We begin with a 75-residue minibinder that lays a helix and several strands against its target, a PTS EIIA type-1 domain-containing protein from Bacillota. Every structure and every effect on binding here is computed, not measured.

The target sequence is: MLSFKKKERSDRQKAAGHTLHVAAPVQGELIDLSNVADQVFSQKMMGEGFAVVPSSEHVVAPVSGKAVTVFPTGHAIGIRTAQGIDVLVHVGLDTVNLKGEGFKVLIHEGDEVQIGQPIVDFDQQVLRRHSLDATTMVIFTEGFRQKIKVNPKKVKAGDVLIEA

The starting design is: METVEITDENSDLSQLDPRVAEIVRRIIELLRANPGQEPRNAEYPPAALGQGVIFTYGNEDGKPVVRVEIYERRR

Computed backbone of the complex, before any changes:
Amino acid sequence: MLSFKKKERSDRQKAAGHTLHVAAPVQGELIDLSNVADQVFSQKMMGEGFAVVPSSEHVVAPVSGKAVTVFPTGHAIGIRTAQGIDVLVHVGLDTVNLKGEGFKVLIHEGDEVQIGQPIVDFDQQVLRRHSLDATTMVIFTEGFRQKIKVNPKKVKAGDVLIEA
Amino acid sequence: METVEITDENSDLSQLDPRVAEIVRRIIELLRANPGQEPRNAEYPPAALGQGVIFTYGNEDGKPVVRVEIYERRR
């Protein structure tokens, strides 16, 4: 029945409207979110996602959209995509406790950002001095319905990892 | 900035975003299962523009404590 296949594709194309591309936010080792050393994140209480153990200090936007939240300490940035998906970029674990030390935010709240655009630089030596984990997460906090499972691999900032 | 402290899942959370309230309840469950949990932090951007939530959570004197800091972009 060719009509079933055509109808199914048409419905998916109309519902999707626009494919979302999701990139690695930083150079390093991609890991599954379940392996992050904080159970609130690893149990996906904040949403599905993935993480990168960074080998670079330069963080880029993993998605195109509007920077709807820039946390005052600069360690986390919320981006809303055109599809209405909310994405959290979270640099390190417990890094809110640095109170802005070691973070240089490169954008302003309300800015439109493009996938791969620099958004924040951080100083790993500062994190190390405070014994903080630098693992950087991308969390889909609203509007994303897919399960995410990733295998370890090396990535560069801006590498497209997910097309949804 | 508004800060709310929650020590019991039966606390009235109706003033919080429903998603934030659900996260708080799950964190309390996690803390009860892990009575030695050291203080940790998590962040949740709300659906609304210019707002953010910071959770500070851990066990204090053997009891779950979740502090929810709600900040808002000044207008």

The binder's first helix rests on the target's Val40, Met45 and Met46. Its second strand, from Arg40 to Pro45, runs from the target's Asp38 and Asp94, past His75 and His90, to Leu88 and Thr141. The third and fourth strands cover the target's Val68, Thr69, Phe71 and Pro72. This is our first working design, and a variant replaces it only by doing better.

The first trial is L30R+R73I, and the short version is likely much worse binding. The binder's Arg30 trades contact with the target's Gln39 for a hydrogen bond to Gln43, while its Ile73 touches the target's Thr69 but cannot keep the salt bridge to Glu109. A backbone hydrogen bond to the target's Val68 also goes. Either substitution could be responsible.

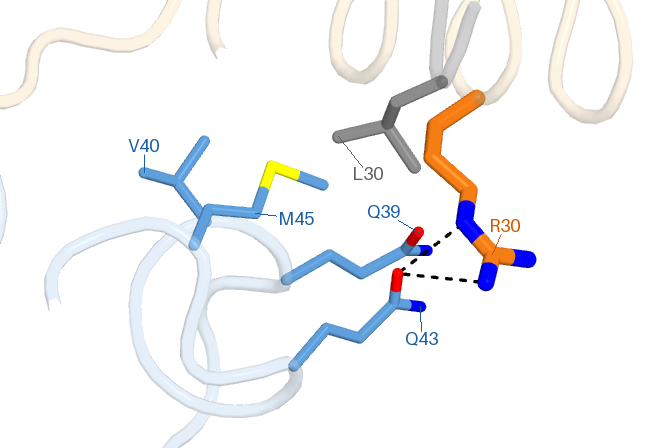
L30R beside the target's Gln39, Gln43 and Met45, with the old side chain gray, the new one orange and target residues blue. Each close-up shows one of several predicted models, with close polar atoms joined by dashes; a bond that most other predictions lack is treated as absent in the text.

Against the target, the I23L+R26L form is predicted to perform worse than the working design. Both leucines keep their predecessors' partners, the target's Met46 and Met45. The losses lie elsewhere, including a backbone hydrogen bond from the binder's Ala47 to the target's Arg80, so local contacts explain little.

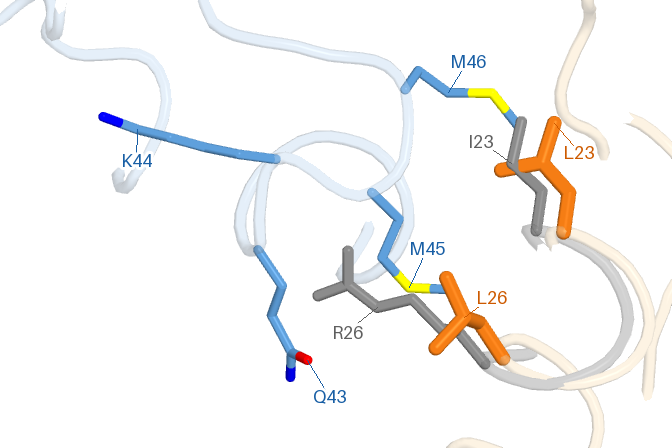
I23L+R26L near the target's Met45 and Met46.

The R19E+P45L pair boosts predicted affinity. The binder's Pro45 touches the target's Leu88 and Thr141; leucine keeps both and reaches Thr69, Phe71 and Gly78 too. The binder's Glu19, replacing an arginine that only grazes the target, sits near the like charge of the target's Glu142. Broader nonpolar packing therefore seems the likelier benefit, but both substitutions carry forward.

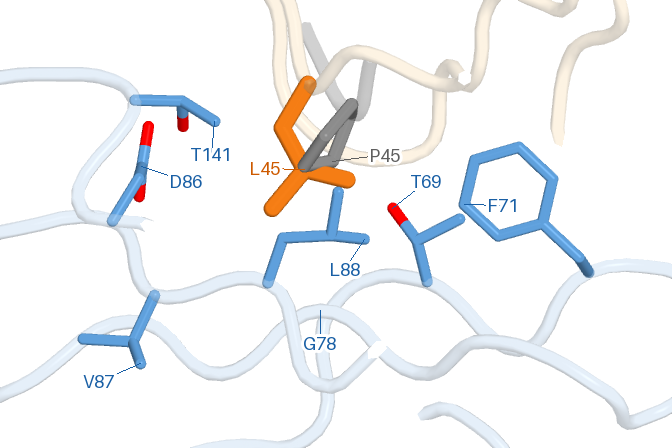
P45L among the target's Thr69, Phe71, Gly78, Leu88 and Thr141.

With Q15G+N41H+L45F, the modelled complex holds together less tightly than with the working design. Binder position 15 has no lasting target contact either way, and its His41 preserves asparagine's contacts with the target's Asp94, Val96 and Asn97. The binder's Phe45 shifts from the target's Phe71 toward Val68, Asp86 and Val87, and its Gln51 loses a backbone hydrogen bond to the target's Thr69. The rigid ring may be an awkward fit.

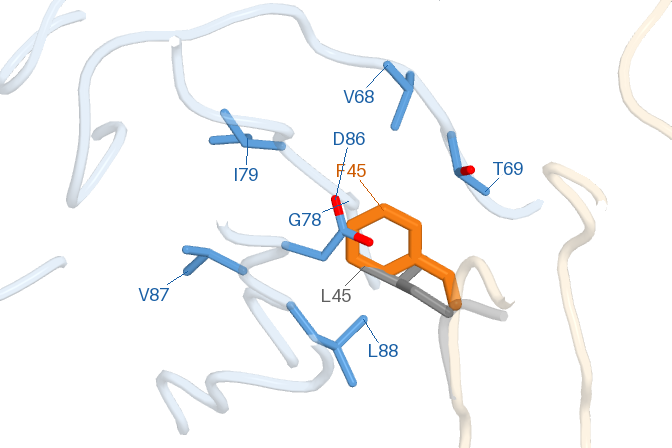
L45F among the target's Val68, Thr69, Asp86, Val87 and Leu88.

Predicted binding strength for Y44F seems level with the working design. Removing the hydroxyl removes hydrogen bonds to the target's Glu142 and Thr141 backbone, while the ring still lies against Met46 and Thr141. That suggests the ring does most of the work. We keep tyrosine.

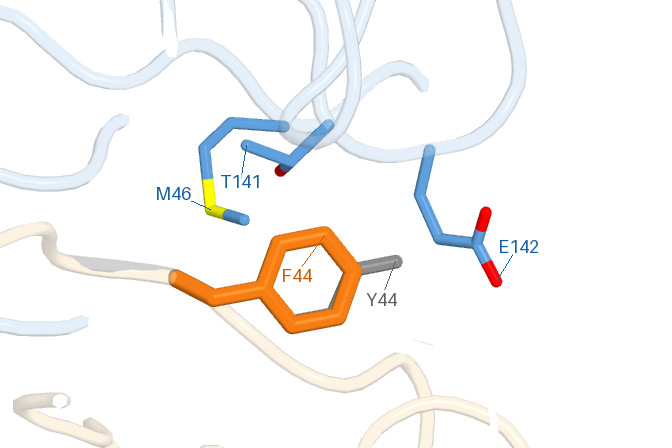
Y44F beside the target's Met46, Thr141 and Glu142.

The short version for L45F+Q51S: likely worse binding. Phenylalanine gains the target's Val68 and Asp86 but gives up leucine's packing against Phe71 and Leu88. The binder's Ser51 loses the backbone hydrogen bond to the target's Thr69, and the salt bridge to Glu109 disappears too. Two setbacks now share L45F, which casts suspicion on it without isolating it.

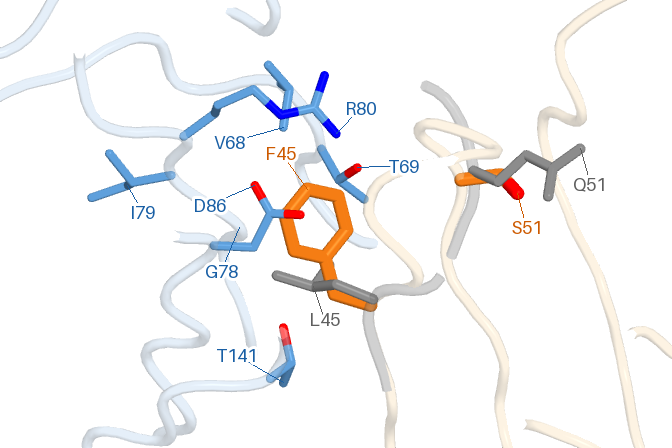
L45F+Q51S near the target's Val68, Thr69, Gly78 and Asp86.

Against the target, R40D+I54L+Y57F is predicted to perform far worse than the working design. The variant cannot be placed reliably, so we can reason only from the old contacts. The binder's Arg40 forms salt bridges with the target's Asp38 and Asp94, its Tyr57 hydrogen-bonds to that same Asp38, and its Ile54 touches the target's Phe71. Putting a negative charge beside those aspartates while removing a hydrogen-bond donor plausibly undoes an anchor.

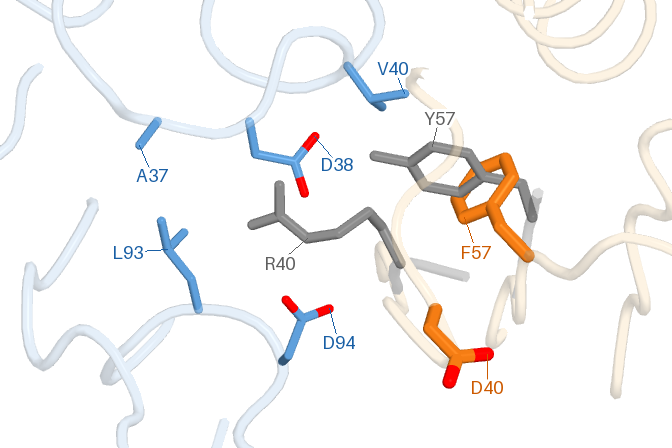
R40D+Y57F, with the variant laid onto the earlier design's pose, near the target's Asp38, Val40 and Asp94.

The E43S substitution boosts computed affinity for the target. Like glutamate, serine hydrogen-bonds to the target's His75 and His90, and its backbone now bonds to His90 as well. A smaller polar side chain may let the strand settle more comfortably, even though the binder's Tyr44 loses its hydrogen bonds. Here a single substitution earns the credit, and it joins the working design.

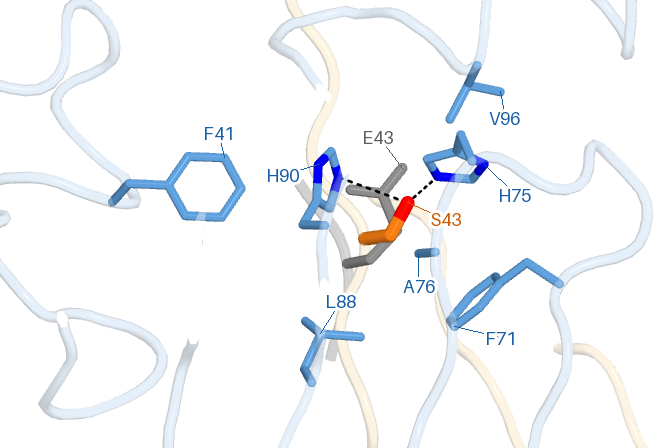
E43S beside the target's Phe71, His75 and His90.

The R26I variant is expected to bind far less tightly than the working design. The binder's Arg26 lies against the target's Met45 and, in this design, hydrogen-bonds to the backbone of the target's Gln43. Isoleucine keeps only the packing. Together with the earlier leucine, this suggests that hydrophobic contact cannot replace arginine's reach and charged tip.

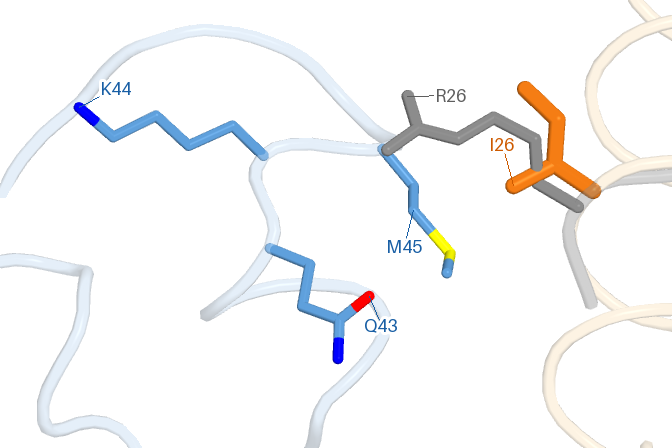
R26I near the target's Gln43, Lys44 and Met45.

Predicted binding strength for N41H+L45M+P46S seems higher than for the working design. The binder's His41 adds a side-chain hydrogen bond to the target's Asp94. Its Met45, flexible and unbranched, keeps most of leucine's contacts. Its Ser46 hydrogen-bonds to the target's Glu142, where proline hardly engaged the target, and its Tyr44 recovers its hydrogen bonds. These gains may outweigh lost backbone bonds to the target's His90 and Arg80. We cannot divide the credit, and all three carry forward.

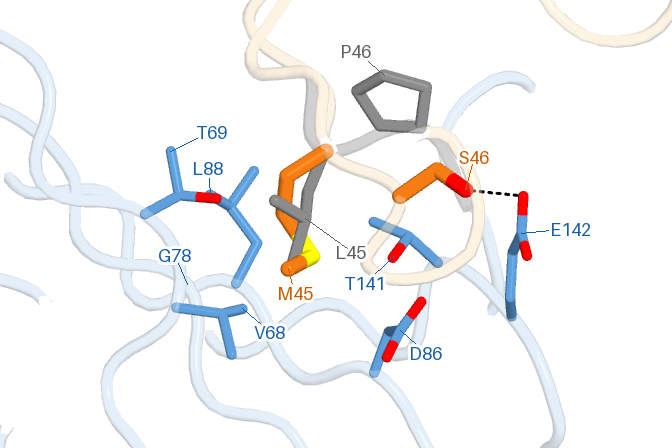
L45M+P46S among the target's Thr69, Asp86, Leu88, Thr141 and Glu142.

For A47M, the short version is likely worse binding. Methionine spreads across the target's Arg80, Asp86 and Glu142, but alanine's backbone hydrogen bond to Asp86 is gone. The binder's Tyr44 also loses its hydrogen bonds, and its Met45 leaves the target's Leu88. Extra bulk in this loop seems to unsettle the neighbouring strand.

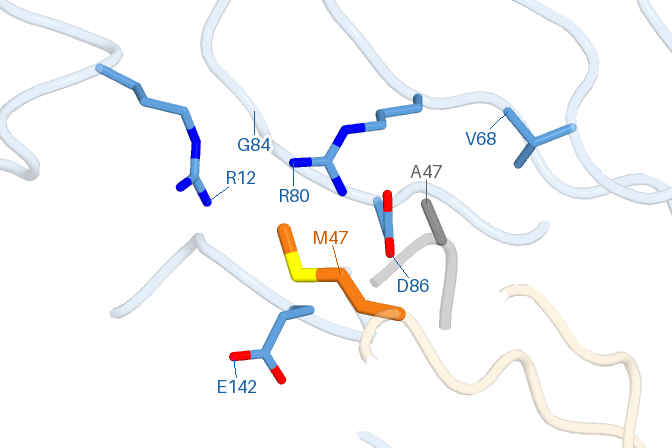
A47M near the target's Arg80, Asp86 and Glu142.

Against the target, the R26A+S43D form is expected to fare worse than the working design. The binder's Ala26 still touches the target's Met45, and its Asp43 keeps the hydrogen bonds to both target histidines while adding packing. However, the binder's His41 loses its side-chain bond to the target's Asp94. Removing arginine or restoring an acid could each be the cost, and both readings fit earlier trials.

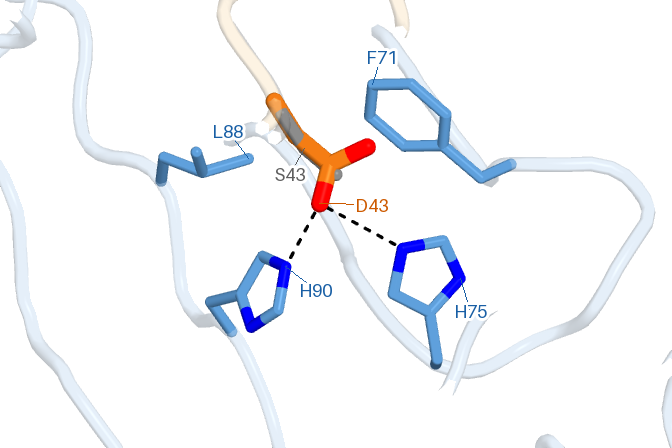
S43D beside the target's Phe71, His75 and His90.

The E19R+G52S pair leaves predicted affinity about where it is. The binder's Arg19 turns a like-charge encounter with the target's Glu142 into a salt bridge. Its Ser52 hydrogen-bonds to the target's Thr69 and meets Phe71, both of which glycine only brushes. These attractive contacts bring no clear gain, so the working design stays.

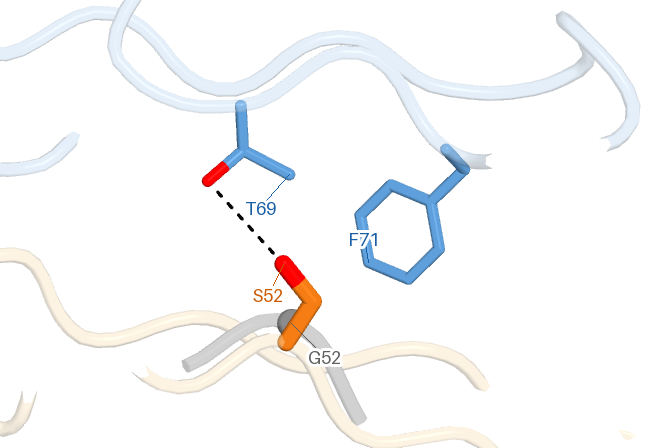
G52S beside the target's Thr69 and Phe71.

With R26K+L30F, the modelled complex holds about as tightly as with the working design. The binder's Lys26 keeps contact with the target's Met45, and its Phe30 covers the target's Gln39 and Met45 just as leucine does. Lysine may be tolerated because it remains long and positive. Neither substitution is kept.

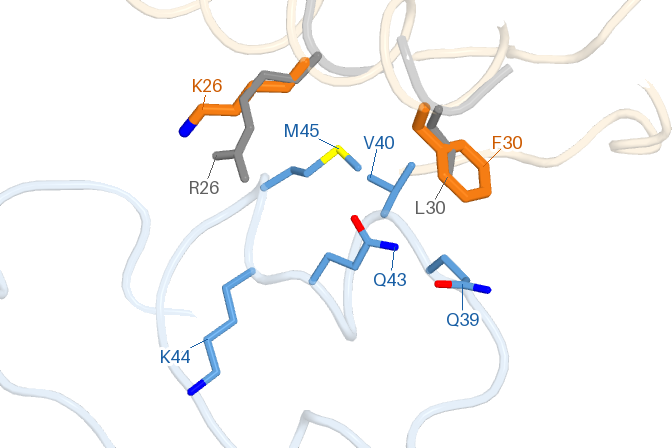
R26K+L30F near the target's Gln39, Gln43 and Met45.

Predicted binding strength for A42Y+A48L seems far lower than for the working design. The binder's Ala42 nestles against the target's Val40 and Phe41, whereas tyrosine loses both and merely skims Asp94. Neighbouring hydrogen bonds to the target's Asp94, His90 and Thr141 go too. Binder position 48 has little contact before or after, so the likelier explanation is that tyrosine cannot fit and displaces the strand.

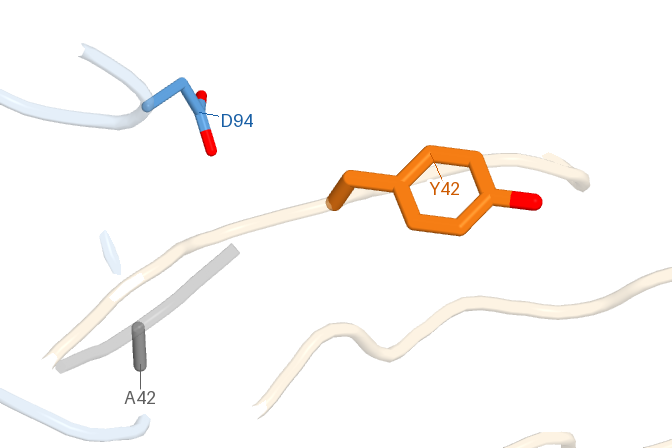
A42Y, with the old binder laid onto the new pose, near the target's Asp94.

The short version for G52S alone: likely no change in binding. Serine again adds a hydrogen bond to the target's Thr69 and contact with Phe71, perhaps only repaying the cost of taking its hydroxyl out of water. It is not kept. Since the result is similar with or without E19R, charge at binder position 19 appears to matter little.

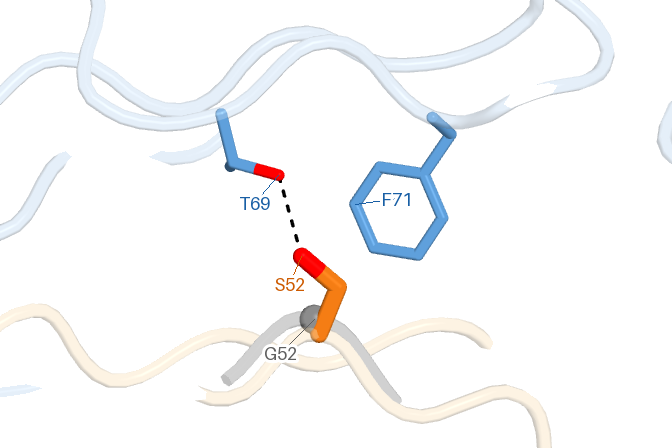
G52S on its own, with the target's Thr69 and Phe71.

The best design overall therefore carries R19E+N41H+E43S+P45M+P46S. It is predicted to bind far better than the start, with a confidently modelled interface.

Its sequence is: METVEITDENSDLSQLDPEVAEIVRRIIELLRANPGQEPRHASYMSAALGQGVIFTYGNEDGKPVVRVEIYERRR

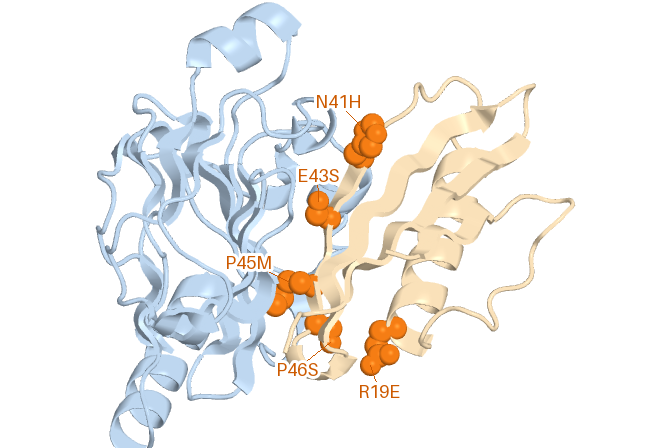
The whole final complex, with the target pale blue, the binder pale orange and side chains that differ from the start as orange spheres.

So what does this target want? The predictions favor a closely fitted second strand, though much of the evidence comes from combined substitutions. On the binder, that means arginine at 40 facing the target's Asp38 and Asp94, a hydrogen-bonding side chain at 41, and little alanine at 42. Small, neutral serine at 43 suits the target's histidines. The binder then continues with an aromatic ring at 44, flexible nonpolar leucine or methionine at 45, serine at 46 and compact alanine at 47.

On the binder's helix, the predictions favor nonpolar packing against the target's methionines, with a long, positive side chain at 26. They argue against acids at binder positions 40 and 43, bulk at 42 and 47, phenylalanine at 45, and a purely hydrophobic residue at 26.